Biochemist: The target is a type I restriction enzyme HsdR N-terminal domain-containing protein from Bacteroidales.

Target sequence: MSELNLPHYQAKTKINDGKPFIFDNWRNRFVALTPEEWVRQHFMHFLVTHMHYPDGRMATEHTVMLNGMKKRADAVIFNQQGIPVAIIECKAPHIPLDQKVFDQVAVYCRQMGVGTFFLTNGMEHYACRIDTTAQRYKFLSKLPDYVEL

Starting minibinder: QEREKRRLLFELRNFKNSLERIREFQREAKRRGKKRAWGIEFDEEDLKEIVREYIELLREYRELLRQ

Predicted structure:
Amino acid sequence: MSELNLPHYQAKTKINDGKPFIFDNWRNRFVALTPEEWVRQHFMHFLVTHMHYPDGRMATEHTVMLNGMKKRADAVIFNQQGIPVAIIECKAPHIPLDQKVFDQVAVYCRQMGVGTFFLTNGMEHYACRIDTTAQRYKFLSKLPDYVEL
Amino acid sequence: QEREKRRLLFELRNFKNSLERIREFQREAKRRGKKRAWGIEFDEEDLKEIVREYIELLREYRELLRQ
């Protein structure tokens, strides 16, 4: 896998039937190792180890009910009360993060009722606050601490 | 110390990228005119604050390099 603009992380990997797998710490199982999954595991591990996010308050492939329909978010962060407060959207490193991508993540935040999103392709990393009433988002100058979410 | 320098440089790069995205989105909004699902709007005071934050991050990094 390519080198990311994130601290080194010794991820657990294996080959099964000629296909690579990576251990997902949050689903507690091996999943297909894709460029996007490589980014997701590195970015979420960075939040835990360098930003001191509680790993027990984060989840991958989380399903929520919105307006009677199931929606699945790439990754979600919960506050101490167990309420979703942020989503993490990951893209493969070669995918540019343009306005269309940002707008789509903002729509996901609105649908889930969360006020913050992280967007990363492992090379560039963004955190934004969402004002769903005004349909605007604001770029944060730093990745927020967990308690700020 | 070295970890702190790397972390601050990481945040500086992220914020520089964010500033470039803001400029790109503002240029695209001007070209297309109006209505879209989500837009970035900044008044002059918001922009001044963002610039101040970047300067502060840069000063913190330079101070760490002197240690």
């Amino acid at each position: 896998m390519s080198e990311l603009n994130l601290p080194h992380y010794q991820a657990k990997t294996k080959i099964n039937d000629g296909k690579p797998f990576i251990f997902d710490n949050w689903r507690n199982r091996f999943v297909a190792l894709t460029p996007e999954e490589w980014v997701r595991q590195h970015f979420m591990h960075f939040l835990v180890t360098h930003m001191h996010y509680p790993d027990g308050r984060m989840a991958t492939e989380h399903t929520v009910m919105l307006n009677g329909m199931k929606k699945r978010a790439d990754a979600v962060i919960f506050n101490q009360q167990g309420i979703p407060v942020a989503i993490i959207e990951c893209k493969a490193p070669h995918i540019p993060l343009d306005q269309k991508v940002f707008d789509q993540v903002a729509v996901y935040c609105r649908q889930m009722g969360v006020g913050t999103f992280f967007l990363t392709n492992g090379m560039e990393h963004y955190a934004c606050r969402i004002d769903t009433t005004a349909q605007r988002y604001k770029f944060l100058s730093k990745l927020p601490d967990y308690v700020e979410l | 110390q070295e970890r702190e320098k790397r972390r601050l440089l990481f945040e500086l790069r992220n914020f520089k990228n964010s500033l470039e995205r803001i400029r790109e989105f503002q240029r695209e909004a001007k070209r297309r005119g109006k209505k879209r699902a989500w837009g970035i709007e900044f008044d002059e005071e918001d922009l001044k604050e963002i610039v101040r934050e970047y300067i502060e991050l840069l000063r913190e990094y330079r101070e760490l390099l002197r240690q």

Structural biologist: All the structures and effects we discuss are computational predictions, assessed at the binding interface rather than measured.

Biochemist: What does F10S, in the binder's first helix, do?

Structural biologist: Predicted affinity decreases sharply. Phe10 lies against the target's Leu6, Phe46 and His125, whereas with serine the binder cannot be placed reliably. A small polar residue probably cannot fill that largely hydrophobic patch. Phe10 stays.

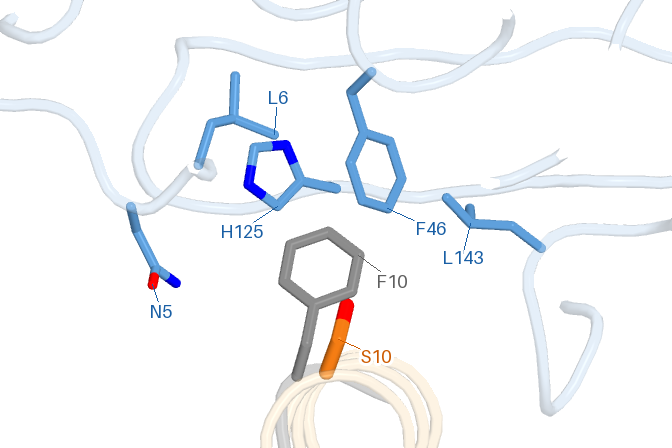
F10S laid onto the parent's pose, with the old side chain gray, the new one orange, and target residues including Leu6, Phe46 and His125 blue. Only one of the repeated predictions is pictured each time, with dashes for its possible hydrogen bonds; a bond that most other predictions lack is treated as absent in the text.

Biochemist: And R21K, further along that helix?

Structural biologist: It is predicted to bind more tightly and becomes the parent sequence. Lysine gives up arginine's salt bridge to the target's Glu124 and hydrogen bond to Tyr126. It keeps the hydrogen bond to Leu97's backbone, still touches Tyr126 and Phe139, and adds Phe102. Its slimmer tip may fit better among those rings.

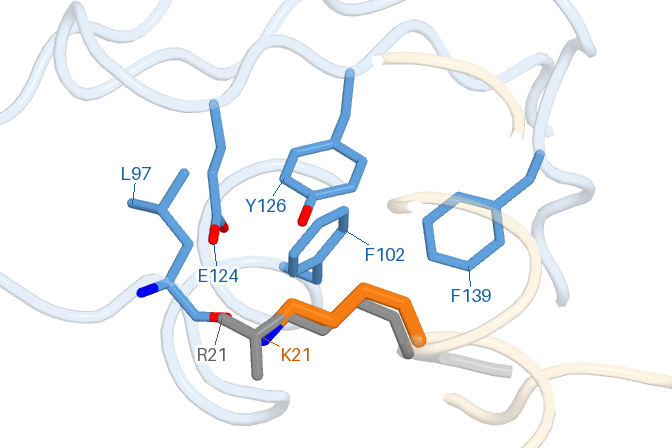
R21K with the target's Leu97, Phe102, Glu124, Tyr126 and Phe139.

Biochemist: What about K21S at the same position?

Structural biologist: That is computed to be strongly unfavorable, and no dependable binding pose emerges. Serine is presumably too short to run past the target's aromatic rings to Leu97, as both arginine and lysine do. Lys21 remains.

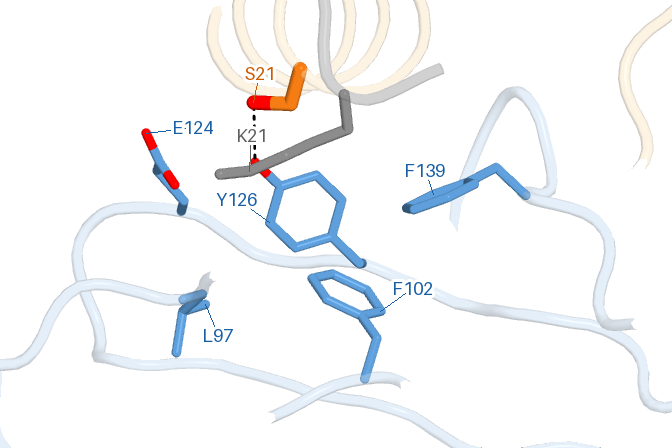
K21S with the target's Leu97, Phe102, Tyr126 and Phe139.

Biochemist: How does E41I, in the binder's loop, fare?

Structural biologist: Predicted affinity is essentially unchanged, so Glu41 stays. Isoleucine loses the salt bridge to the target's Arg136 but still touches that residue, and adds contact and a backbone hydrogen bond with Tyr137. The changes may cancel.

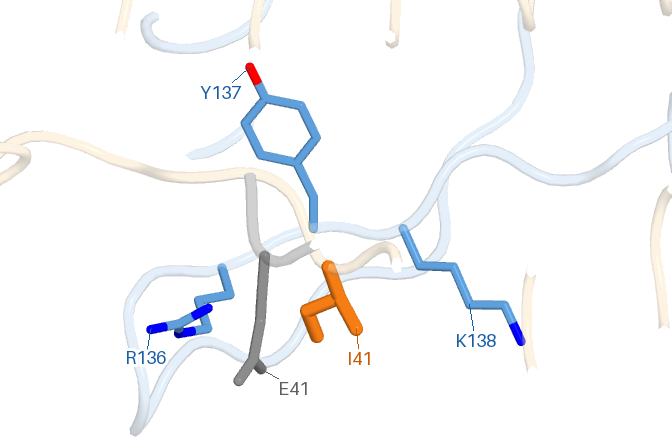
E41I with the target's Arg136, Tyr137 and Lys138.

Biochemist: And next door, F42Q?

Structural biologist: Predicted affinity increases, and this becomes the parent sequence. Phe42 has no consistent target contact, while glutamine rests against the target's Lys138 and Phe139 and hydrogen-bonds to the latter's backbone. The binder's Phe25 also gains Tyr137, and Glu41 gains Lys138. An amide seems better suited than a ring to this strand's exposed backbone.

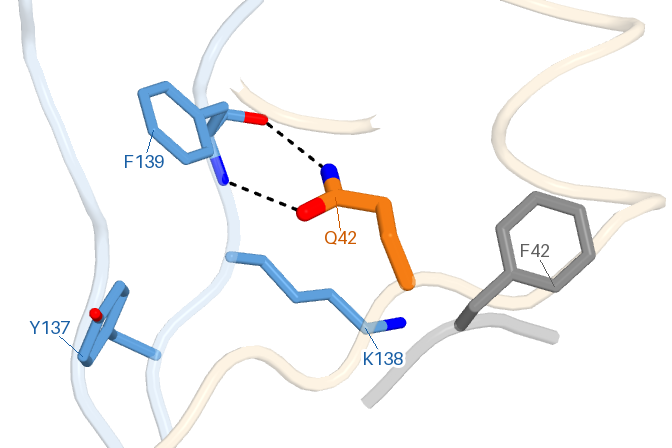
F42Q with the target's Tyr137, Lys138 and Phe139.

Biochemist: What happens with K35R, earlier in the loop?

Structural biologist: It is computed to be neutral and is not kept. Lys35 sits near the target's Arg136, another positive charge. Arginine retains that charge and only grazes Arg136, while the binder's Glu41 loses contact with Lys138.

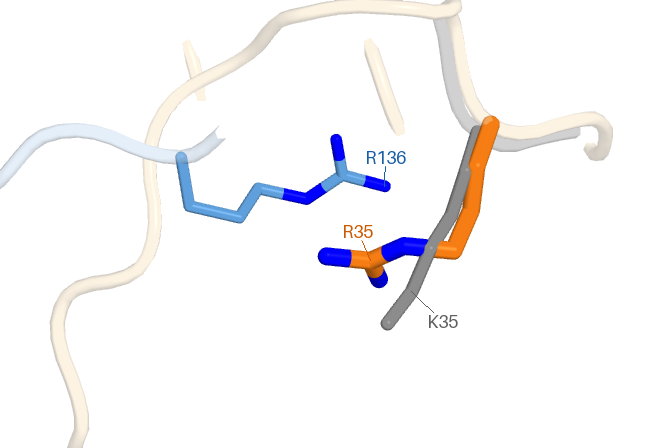
K35R with the target's Arg136.

Biochemist: What about N14V/S18A, in the first helix?

Structural biologist: The pair is predicted to bind more tightly and is carried forward. In the parent, Asn14 and Ser18 only skim the target. Val14 settles against its Lys142 and Leu143, Ala18 meets Phe139, and the binder's Phe15 gains a backbone hydrogen bond with Ser141. Some contacts disappear, including the salt bridge from the binder's Asp46 to Lys138. Small nonpolar residues may seat the helix better, though neither mutation can be credited alone.

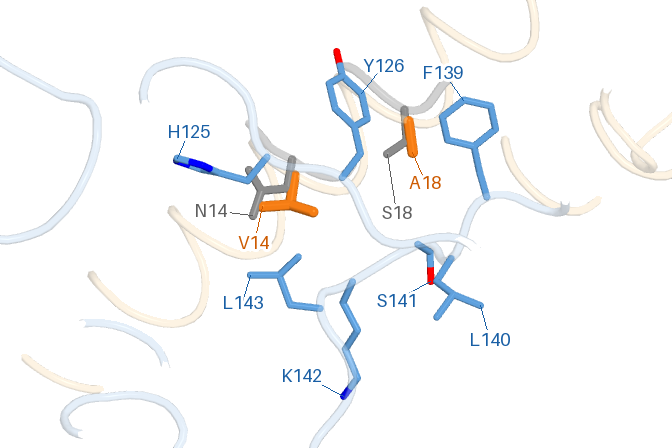
N14V/S18A with target residues including Phe139, Ser141, Lys142 and Leu143.

Biochemist: And R7M, near the N-terminus?

Structural biologist: Predicted affinity hardly moves, so Arg7 stays. It has no persistent contact in this parent, while methionine reaches the target's Phe46. That extra hydrophobic contact apparently adds little.

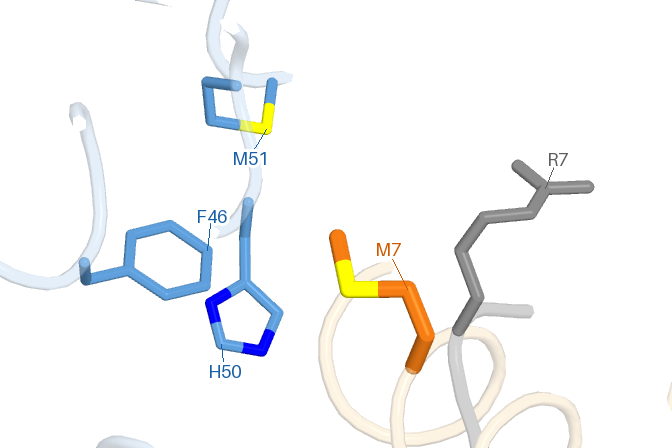
R7M with the target's Phe46, His50 and Met51.

Biochemist: What does W38K/G39E do in the loop?

Structural biologist: This design is predicted to bind far more weakly and is dropped. Trp38 nestles between a target helix, at Ala106, Val107 and Arg110, and the stretch from Thr132 to Tyr137. Gly39 forms backbone hydrogen bonds with Gln135 and Tyr137. Neither replacement holds on to the target, and the binder's Arg36 loses its salt bridge to Asp103. Losing the broad indole ring, glycine's flexibility, or both could be responsible.

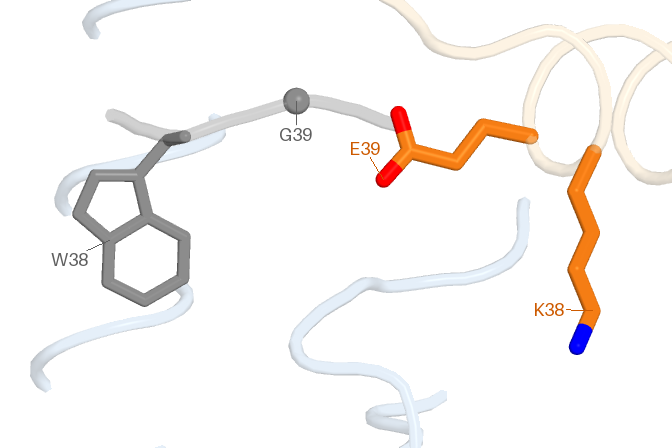
W38K/G39E with the old binder laid onto the new pose and no target residue close enough to draw.

Biochemist: And A18R/E28K, both in the first helix?

Structural biologist: Predicted affinity decreases steeply, so the parent sequence stands. Position 28 just brushes the target's Gln99 either way. Arg18 keeps Phe139, reaches Lys142 and hydrogen-bonds to the backbone of Leu140 and Ser141. However, the binder's Phe10 loses Leu143, Val14 loses Lys142, and Phe15 loses its hydrogen bond to Ser141. Arginine's bulk may unseat the helix, although Lys28 could also contribute.

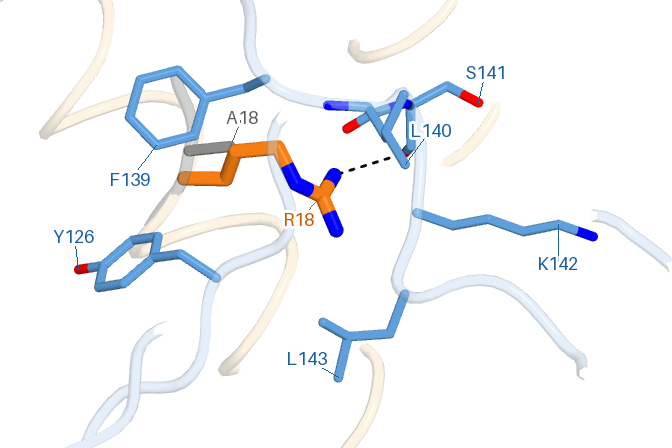
A18R with target residues including Phe139, Leu140, Ser141 and Lys142.

Biochemist: How about F15A/L57M, one in each helix?

Structural biologist: Together they are computed to be favorable, giving a new parent sequence. Ala15 loses the ring's contact with the target's Ser141 but keeps the backbone hydrogen bond. Met57 reaches Lys142, where Leu57 has no lasting contact in the parent. The binder's Arg3 and Arg7 also gain His50, and Arg6 gains Pro7, though Phe25 loses Tyr137. The helices may settle closer, but the mutations' contributions cannot be separated.

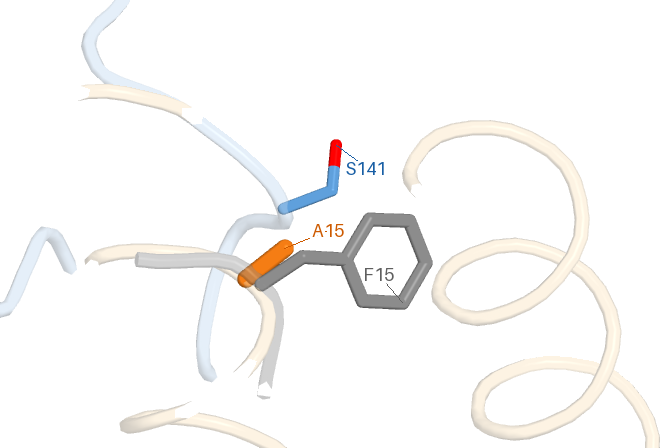
F15A with the target's Ser141.

Biochemist: What about R31A, late in the first helix?

Structural biologist: It is computed to be neutral and is left out. Neither residue engages the target consistently, which likely explains the indifference.

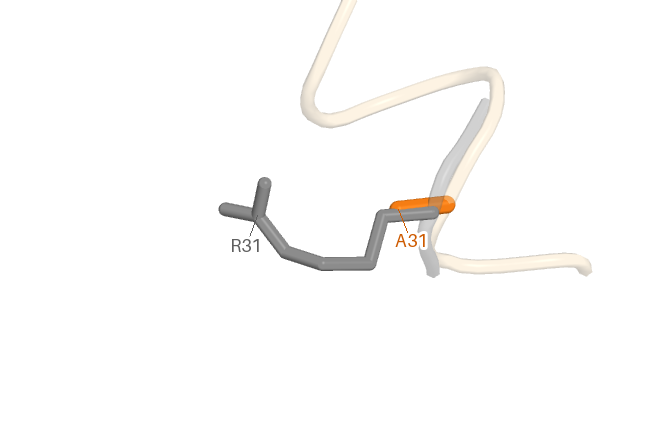
R31A, with no target residue close enough to draw.

Biochemist: And E11D, earlier in that helix?

Structural biologist: Predicted affinity stays about level, so Glu11 remains. The shorter aspartate still touches the target's Lys142 but loses contact with Leu143, including the hydrogen bond to its backbone. The binder's Arg7 trades His50 for a salt bridge to Asp145, which may compensate.

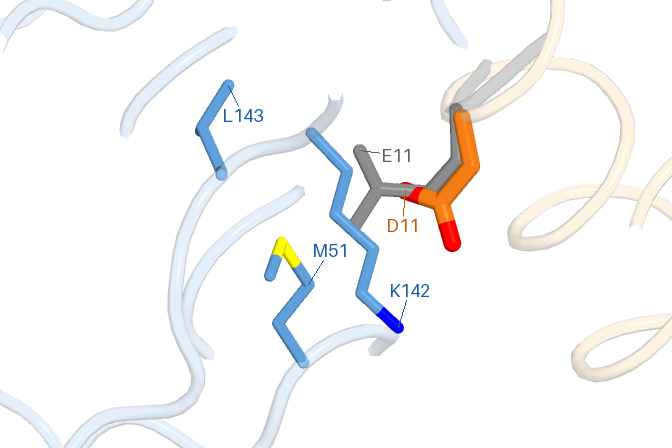
E11D with the target's Met51, Lys142 and Leu143.

Biochemist: What does K35G do in the loop?

Structural biologist: It is predicted to bind about as tightly and is not adopted. Neither residue keeps hold of the target here. With arginine also tolerated, this side chain seems to matter little.

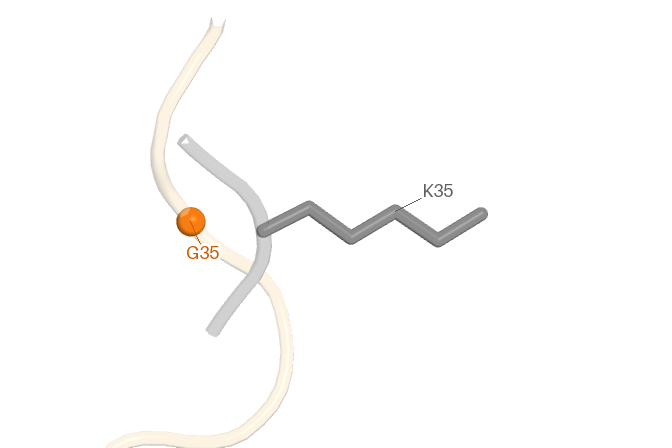
K35G, with no target residue close enough to draw.

Biochemist: And R3F/E41K, in the first helix and the loop?

Structural biologist: Predicted affinity shows no real change, and the parent sequence stays. Phe3 keeps the target's His50 and adds Thr49, while the binder's Arg7 exchanges His50 for Asp145. Lys41 removes a negative charge near Asp131 and loses Lys138, but retains Arg136 and the backbone hydrogen bond with Tyr137. As with isoleucine, backbone pairing may matter more here than charge.

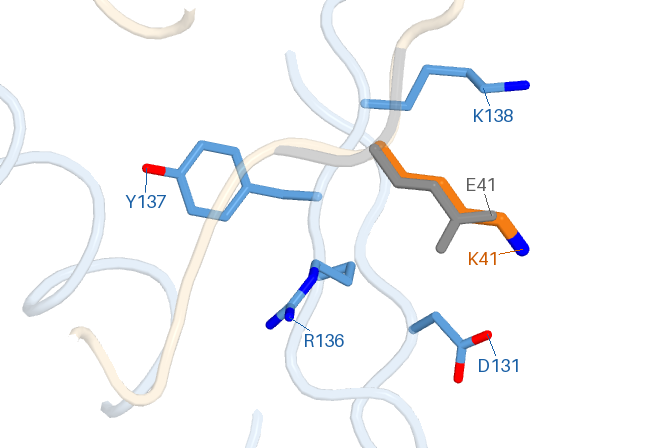
E41K with the target's Asp131, Arg136, Tyr137 and Lys138.

Biochemist: How does I22S/I50L, one in each helix, fare?

Structural biologist: It is computed to be unfavorable and is set aside. Position 22 still touches the target's Phe139, and position 50 still touches Ser141. Elsewhere, the binder's Met57 gains Ser141, but Trp38 and Ile40 lose Tyr137, and Glu11 loses some contact with Leu143. Altered packing within the binder might shift the loop, but the contacts do not show which mutation is responsible.

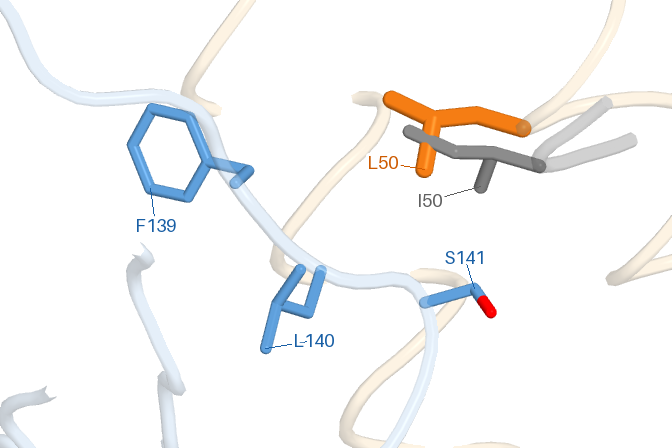
I50L with the target's Phe139, Leu140 and Ser141.

Biochemist: Which design comes out best overall?

Structural biologist: The one carrying N14V/F15A/S18A/R21K/F42Q/L57M. It has a confidently modelled interface and is predicted to bind far more tightly than the starting minibinder.

Final sequence: QEREKRRLLFELRVAKNALEKIREFQREAKRRGKKRAWGIEQDEEDLKEIVREYIEMLREYRELLRQ

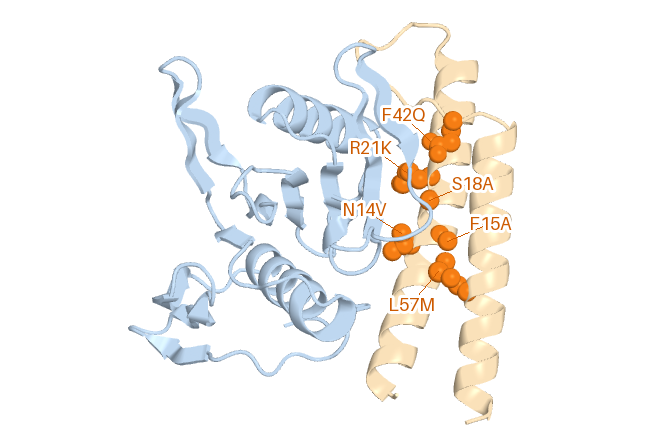
The whole final complex, with the target pale blue, the binder pale orange, and side chains that differ from the start as orange spheres.

Biochemist: So what does this target want from a binder?

Structural biologist: The predictions favor a large hydrophobic residue, Phe10, against the target's Leu6 and Phe46, and a long side chain at binder position 21, preferably lysine, reaching Leu97's backbone. The target's Phe139 is a hub, touched by the binder's Ala18, Lys21, Ile22, Phe25 and Ile40.

In the binder's loop, they favor Trp38 and Gly39 together, with backbone pairing along the target's Gln135 to Tyr137 and a hydrogen bond from Gln42 to Phe139. Small nonpolar residues at binder positions 14, 15 and 18, plus Met57, are also favored, though that evidence comes from paired mutations. Positions 7, 31, 35 and 41 look tolerant.

The predictions argue against serine at 10 or 21 and against charging the Trp38–Gly39 pair. Less certainly, they disfavor bulk at 18 and disturbing Ile22 and Ile50 together. An added contact alone does not ensure higher predicted affinity, especially when neighboring contacts are lost.